Scientist: One arginine of this bacterial Holliday junction resolvase meets both helices of our starting minibinder.

The target sequence: MTHSEIVKISAKWLKKHNKNILVPNCPTVLSEFSSATVTGEIPDIIGFCSWASVLIEVKTSRSDFLADKKKKFRKNCELGVGEFRYFCCTENLISVRELPSNWGLLYLIDDKIEIIQKAVKQTANLNCERTLLLSLIRRNEITTK

The starting binder: NELREEVEKMQKEIGEASMKIEDEEEFEKFQKAAEEIMEEYNVAQTEEEMKEVLKKLKELYDRIEKYLEEEANQ

This is the structural model for those sequences.
Amino acid sequence: MTHSEIVKISAKWLKKHNKNILVPNCPTVLSEFSSATVTGEIPDIIGFCSWASVLIEVKTSRSDFLADKKKKFRKNCELGVGEFRYFCCTENLISVRELPSNWGLLYLIDDKIEIIQKAVKQTANLNCERTLLLSLIRRNEITTK
Amino acid sequence: NELREEVEKMQKEIGEASMKIEDEEEFEKFQKAAEEIMEEYNVAQTEEEMKEVLKKLKELYDRIEKYLEEEANQ
């Protein structure tokens, strides 16, 4: 299953209203949003609700996962977006013991997202999140003209 | 439109260049400068305000690239 296919499934899962109390339900979800941040982070999926933001980073290889851990916005976690942060991968690609502090873990099993580890809320770069939302709004204004 | 696309492109290029900065103090200085410009982006309402944001982003990008060149030559 490709990175893009997993992103699609995960974004739909994050948006849908359900009993998913371990990950906030997010009515607004951006996936593979082309606008980068000035920190260098390009979120695979970021969702927003009235009280939180949720980042889902899709990993399809162990080398991609290990490279992610070296990024500046992972080392200095307050530069990153998402107050709740999850890696999403196929079963067993990433184990719970490998997770950075406060990160959760999602597995895609038979086209379904399974919560393996709950994320703990952490401080996010709120100005960066606001910029992402404003970029979305401006893009839509251009589209509707 | 073209102006919005240029601003978003400059955000991406600044982010990519900033990840190459090895000195943490220099990284923080450039990130603070970027954040100040992005606060102007967040409140910009006119084409002229967006042009000023773009100008500042291009200048910052040039400063980061010059820093990276000097760092590499040492």

Colleague: That is the target's Arg138. All structures and binding outcomes here are computed, with nothing measured. Mutations are always in the binder, and the residues they touch are the target's.

Scientist: Phe27 rests against Lys72 and Leu79. True or false: p.Phe27Ser is predicted to outperform the starting design.

Colleague: False, it falls far behind, with no reliable placement on the target. Serine is probably too small to cover that leucine and the lysine's hydrocarbon stem.

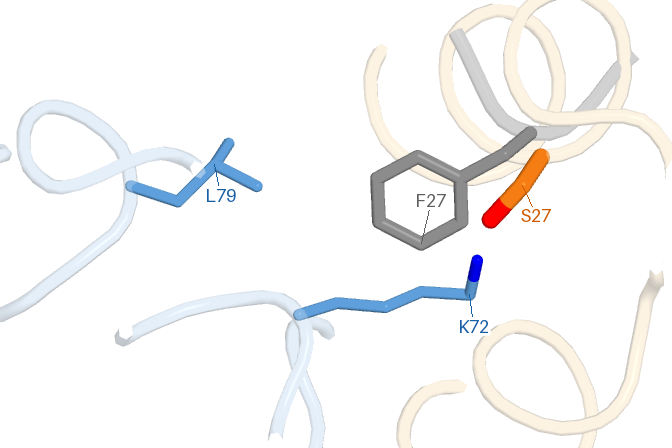
p.Phe27Ser overlaid on the earlier pose near Lys72 and Leu79, with old side chain gray, new orange and target blue. Dashes in these pictures mark polar contacts in a single prediction; the discussion ignores those that don't recur across predictions.

Scientist: Ile14 contacts Val38, Gly15 grazes the surrounding loop, and Ala44's backbone hydrogen-bonds to Arg138. Would p.Ile14Met, p.Gly15Leu and p.Ala44Trp together leave predicted binding unaffected?

Colleague: No, it drops sharply, and no convincing complex forms. Added bulk may crowd the interface, though no single mutation can be blamed.

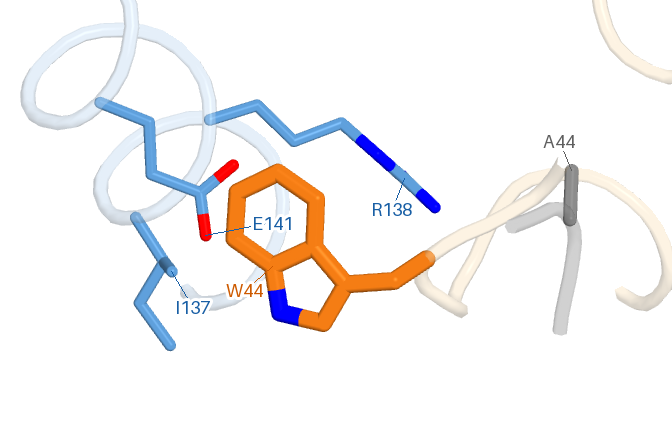
p.Ala44Trp overlaid near Ile137, Arg138 and Glu141.

Scientist: Glu35 and Glu39 brush Asn127, while Tyr41 contacts Thr131 and hydrogen-bonds to Ser135 and Arg138. Should I expect p.Glu35Leu, p.Glu39Thr and p.Tyr41Phe to change binding?

Colleague: Yes, the prediction is much worse and the pose uncertain. Losing tyrosine's hydroxyl might contribute, but it isn't tested alone.

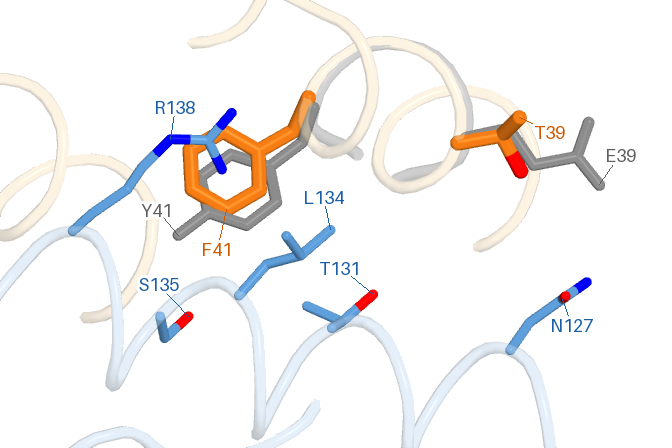
p.Tyr41Phe and p.Glu39Thr overlaid near Asn127, Thr131, Ser135 and Arg138.

Scientist: Glu24 forms a salt bridge with Lys72, and Gln31 hydrogen-bonds to Val38's backbone. True or false: p.Glu24Pro with p.Gln31Glu improves modelled binding.

Colleague: False, it is far weaker, without a dependable pose. Proline cannot keep the salt bridge, and glutamate lacks glutamine's hydrogen-bond donor. Either could matter.

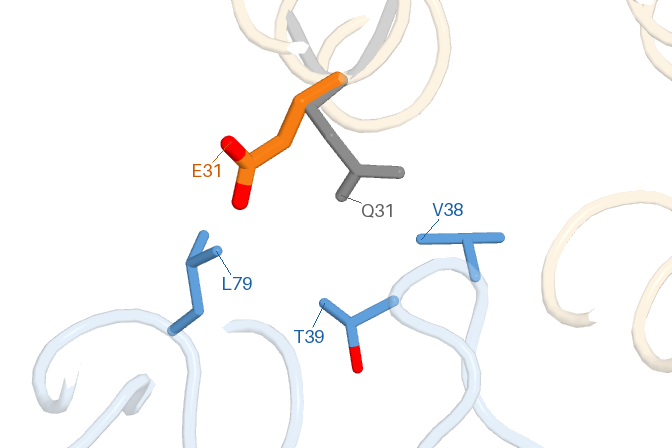
p.Gln31Glu overlaid near Val38, Thr39 and Leu79.

Scientist: Glu16 skims Gly40, while Asn42 hydrogen-bonds to Thr131 and touches Leu134. Is predicted binding indifferent to p.Glu16Gln with p.Asn42His?

Colleague: No, it drops. Histidine's ring may fit poorly against that helix, but the placement is too uncertain to tell.

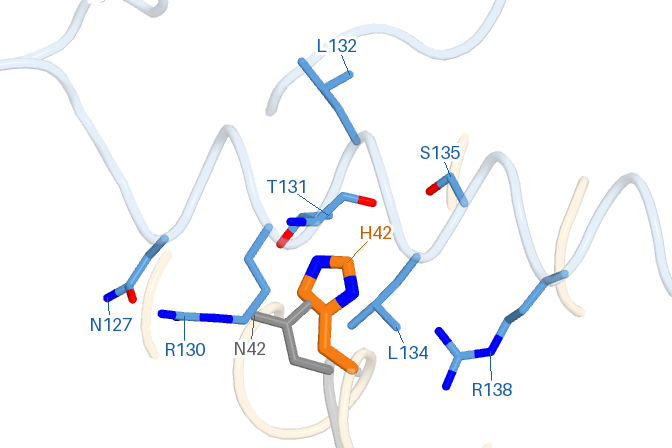
p.Asn42His overlaid near Asn127, Thr131 and Leu134.

Scientist: Ile21's backbone hydrogen-bonds to Lys72, and Ala34 sits against Val38. Should I expect p.Ile21Tyr with p.Ala34Leu to leave binding intact?

Colleague: Expect a large loss, with no trustworthy pose. Perhaps the larger side chains don't fit.

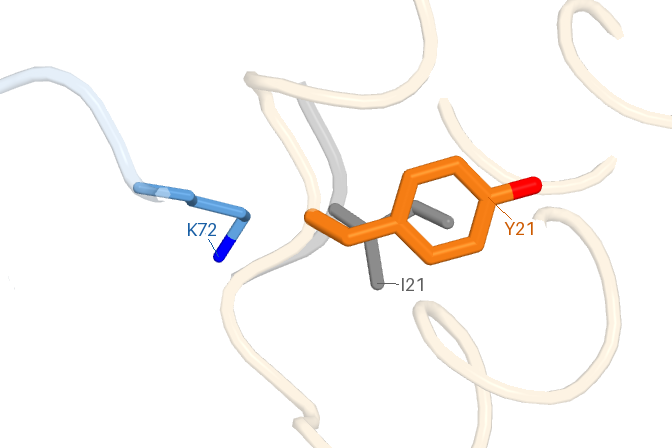
p.Ile21Tyr near Lys72.

Scientist: Phe27 lies against Lys72 and Leu79, and Glu28 has no stable partner. True or false: p.Phe27Tyr with p.Glu28Leu binds better in the prediction.

Colleague: True, and this mutant becomes the current lead. Tyr27 keeps the ring's packing and adds a hydrogen bond to Thr39's backbone. Leu28 grazes Asn76 and Leu79, and the binder's Glu24 gains a bond to Asn76. The extra bonds plausibly help.

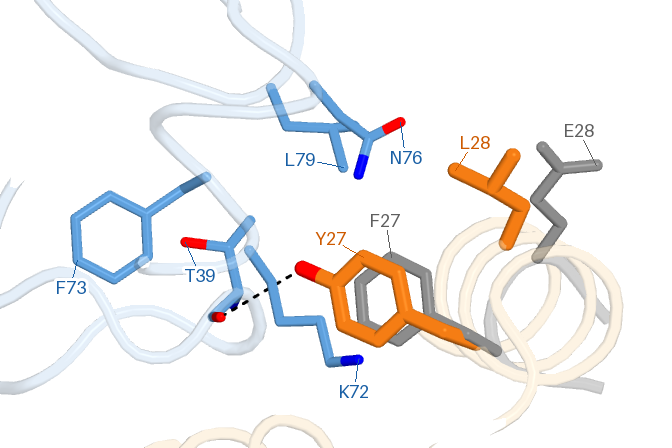
p.Phe27Tyr and p.Glu28Leu near Thr39, Lys72, Asn76 and Leu79.

Scientist: Arg4 leans on the like-charged Arg138, and Asn42 meets Thr131 and Leu134. Would p.Arg4Met with p.Asn42Asp leave predicted binding unaffected?

Colleague: No, it falls. Met4 still touches Arg138, while Asp42 keeps its partners and adds a backbone bond to Arg138. These contacts don't explain the loss.

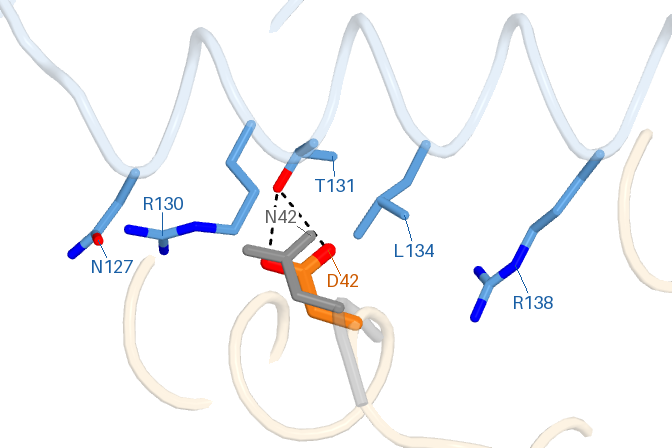
p.Asn42Asp near Thr131, Leu134 and Arg138.

Scientist: Tyr41 engages Thr131, Ser135 and Arg138. Should I expect p.Tyr41Trp to change binding?

Colleague: Predicted binding stays about level, so the current lead stands. Trp41 keeps only the packing and backbone bond with Arg138, while the binder's Glu8 picks up Ser135. A large ring against arginine may suffice here.

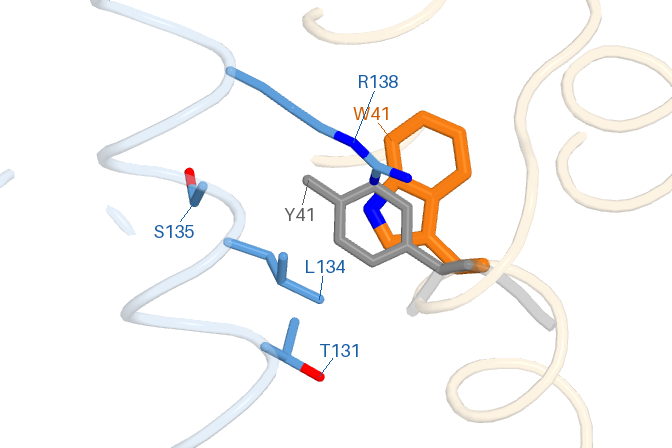
p.Tyr41Trp near Thr131, Ser135 and Arg138.

Scientist: Glu8 bonds to Ser35 and Arg139, Glu24 to Lys72 and Asn76, and Tyr41 to Ser135 and Arg138. True or false: p.Glu8Gln, p.Glu24Asp and p.Tyr41Glu together are predicted to beat the current lead.

Colleague: False, they underperform. Gln8 bonds to Arg138 instead, and Asp24 pairs with Lys72 and Lys75, but Glu41 holds nothing steadily. Losing the ring and the Arg139 salt bridge may outweigh the gains.

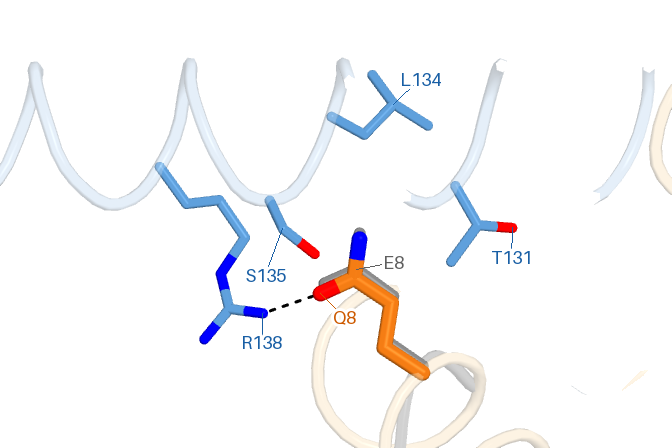
p.Glu8Gln near Ser135 and Arg138, with the old binder laid onto the new pose.

Scientist: Ser18 lightly touches Val38 and Lys72, and Leu28 does likewise with Asn76 and Leu79. Would p.Ser18Thr with p.Leu28Ala leave modelled binding unaffected?

Colleague: No, it weakens. Thr18 stays marginal, Ala28 loses contact, and the binder's Glu24 and Tyr27 lose their recently gained bonds. Leucine may help position its neighbors.

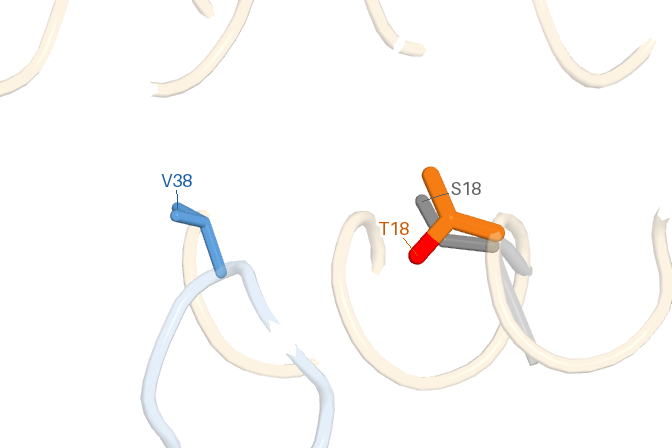
p.Ser18Thr near Val38.

Scientist: Arg4 and Tyr41 both contact Arg138, and Glu24 holds Lys72 and Asn76. Should I expect p.Arg4Gln, p.Glu24Asn and p.Tyr41Glu to change binding?

Colleague: Yes, for the worse, as modelled. Asn24 keeps both partners without the salt bridge, but Gln4 and Glu41 disengage. Opposite charge apparently cannot replace packing against Arg138.

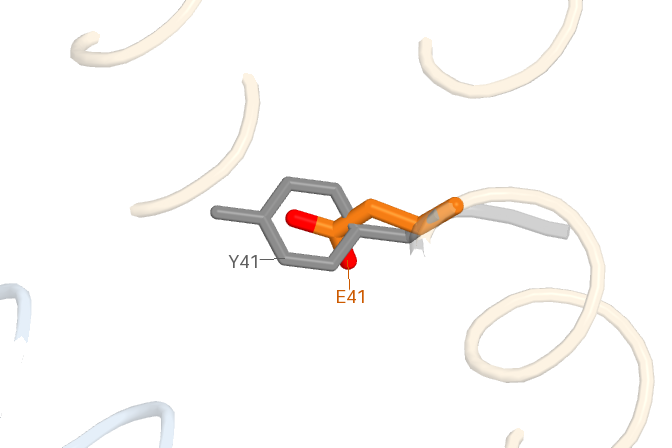
p.Tyr41Glu, with the old binder laid onto the new pose and no target residue close enough to draw.

Scientist: Lys12 touches Ala36, Glu24 pairs with Lys72, and Asn42 bonds to Thr131. True or false: p.Lys12Pro, p.Glu24Lys and p.Asn42Asp together raise predicted affinity.

Colleague: False, it plunges, leaving no credible pose. Proline may disrupt the binder's first helix, and Lys24 could repel the target's Lys72.

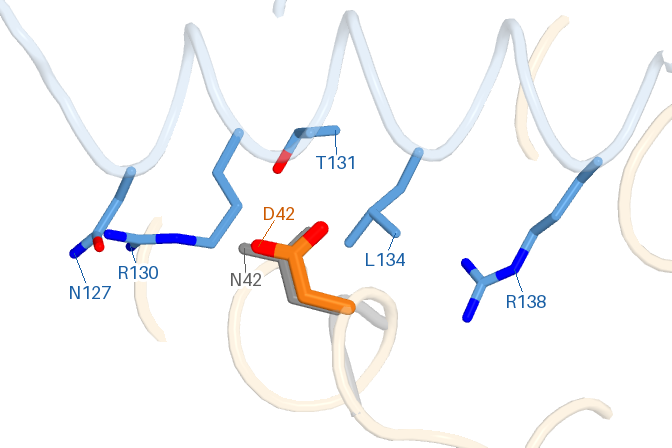
p.Asn42Asp overlaid near Arg130, Thr131 and Leu134.

Scientist: Glu8 engages Ser35 and Arg139, and Ser18 skims Val38 and Lys72. Would p.Glu8Arg with p.Ser18Ile leave predicted binding unaffected?

Colleague: No, it drops steeply, and the placement becomes unreliable. Arginine facing Arg139 could repel, and isoleucine could crowd the target.

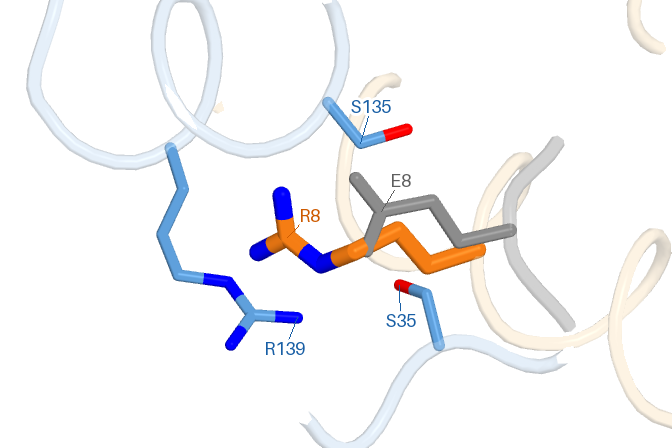
p.Glu8Arg near Ser35, Ser135 and Arg139.

Scientist: Glu39 brushes Asn127, and Asn42 contacts Thr131 and Leu134. Should I expect p.Glu39Gln with p.Asn42Ser to leave binding intact?

Colleague: Expect it to weaken. Gln39 remains peripheral, and Ser42 only grazes Arg130, Leu134 and Arg138. Serine seems too short to fill the space.

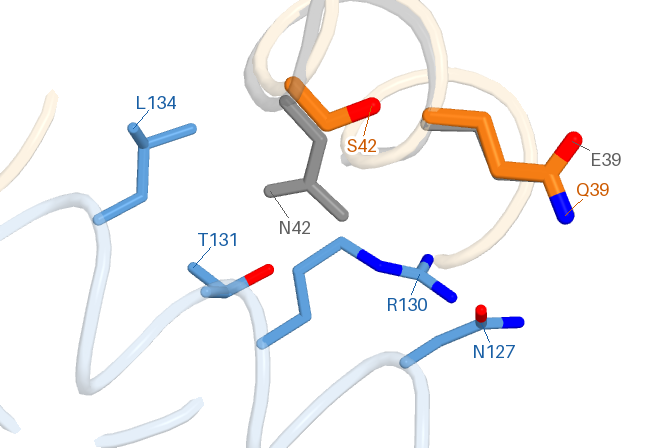
p.Asn42Ser and p.Glu39Gln near Asn127, Arg130, Thr131 and Leu134.

Scientist: Gln11 rests on Val38. True or false: p.Gln11Lys is predicted to outperform the current lead.

Colleague: True, and it carries forward. Lys11 keeps Val38 and hydrogen-bonds to Ser35 and Ser135, while the binder's Glu8 trades its Arg139 salt bridge for a bond to Ser135. Lysine's reach probably lets it link the target's loop and helix.

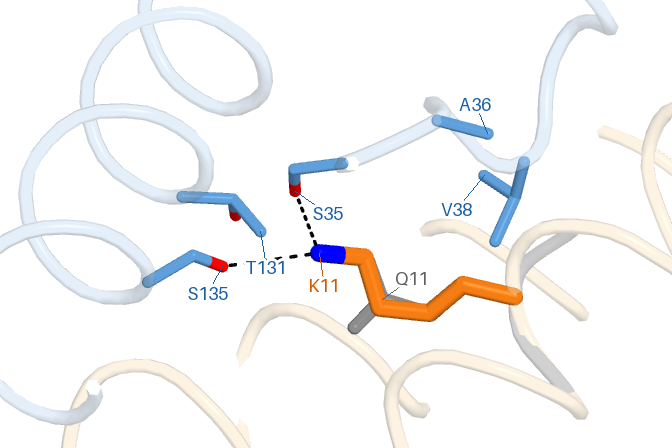
p.Gln11Lys near Ser35, Val38 and Ser135.

Scientist: Arg4 contacts Arg138 and Arg139, Lys12 touches Ala36, and Glu35 now has no lasting partner. Would p.Arg4Tyr, p.Lys12Tyr and p.Glu35Leu leave predicted binding unaffected?

Colleague: No, it rises, and all three stay. Tyr4 lies against Arg138, Tyr12 covers Ala36 and the target's Ile42, and Leu35's backbone bonds to Asn127. The binder's Glu8 regains its salt bridge, while Lys11 swaps Ser135 for Ala36's backbone. Broader packing and less repulsion may both help.

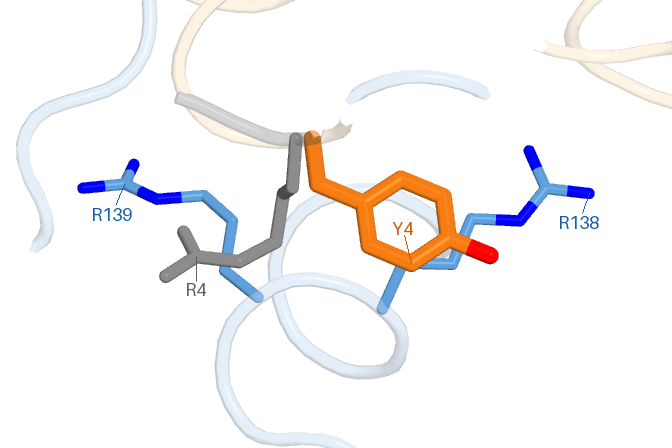
p.Arg4Tyr near Arg138 and Arg139.

Scientist: Met19 touches Gly40 and Phe73, while Asn42 bonds to Asn127 and Thr131 and touches Leu134. Should I expect p.Met19Gln with p.Asn42Ile to change binding?

Colleague: Yes, the prediction improves, and both are kept. Gln19 bonds to the backbones of Thr39 and Lys72 while retaining Phe73. The binder's Ile42 nestles against Asn127, Arg130, Thr131 and Leu134, with a backbone bond to Arg138. Each seems suited to its surroundings, though neither is tested alone.

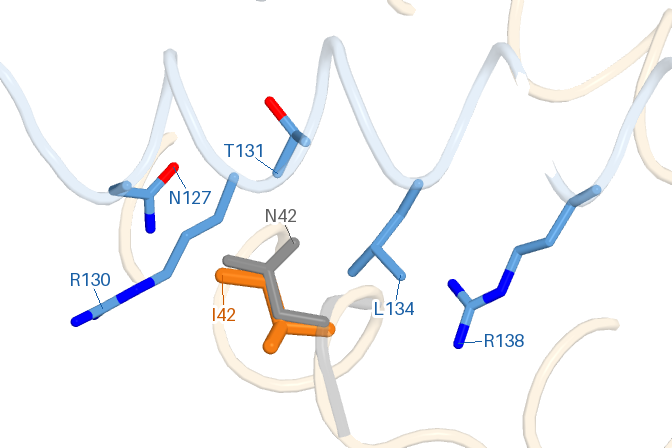
p.Asn42Ile near Asn127, Arg130, Thr131, Leu134 and Arg138.

Scientist: Which design is best overall?

Colleague: That one, with a confidently modelled interface and far better predicted binding than the start.

Its sequence: NELYEEVEKMKYEIGEASQKIEDEEEYLKFQKAALEIMEEYIVAQTEEEMKEVLKKLKELYDRIEKYLEEEANQ

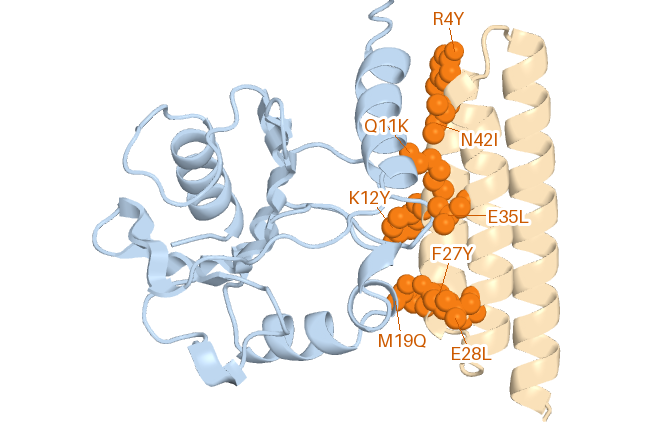
The final complex, with target pale blue, binder pale orange and changed side chains as orange spheres.

Scientist: What does this target want from a binder?

Colleague: The predictions favor aromatic rings at binder positions 4 and 41 against Arg138, at 12 against Ala36, and at 27 against Lys72 and Leu79. They favor leucine at 28 and 35, and isoleucine at 42 beside Leu134. For polar contacts, they favor lysine at 11 and glutamine at 19 reaching the target's loop, with glutamates at 8 and 24 near Arg139 and Asn76.

They disfavor serine at 27 and, less certainly, glutamate at 41, positive charge at 8 or 24, helical prolines and extra bulk near the target's Val38. Only the lysine at 11, the serine at 27 and the tolerated tryptophan at 41 are tested singly, so the remaining preferences are inferred from combinations.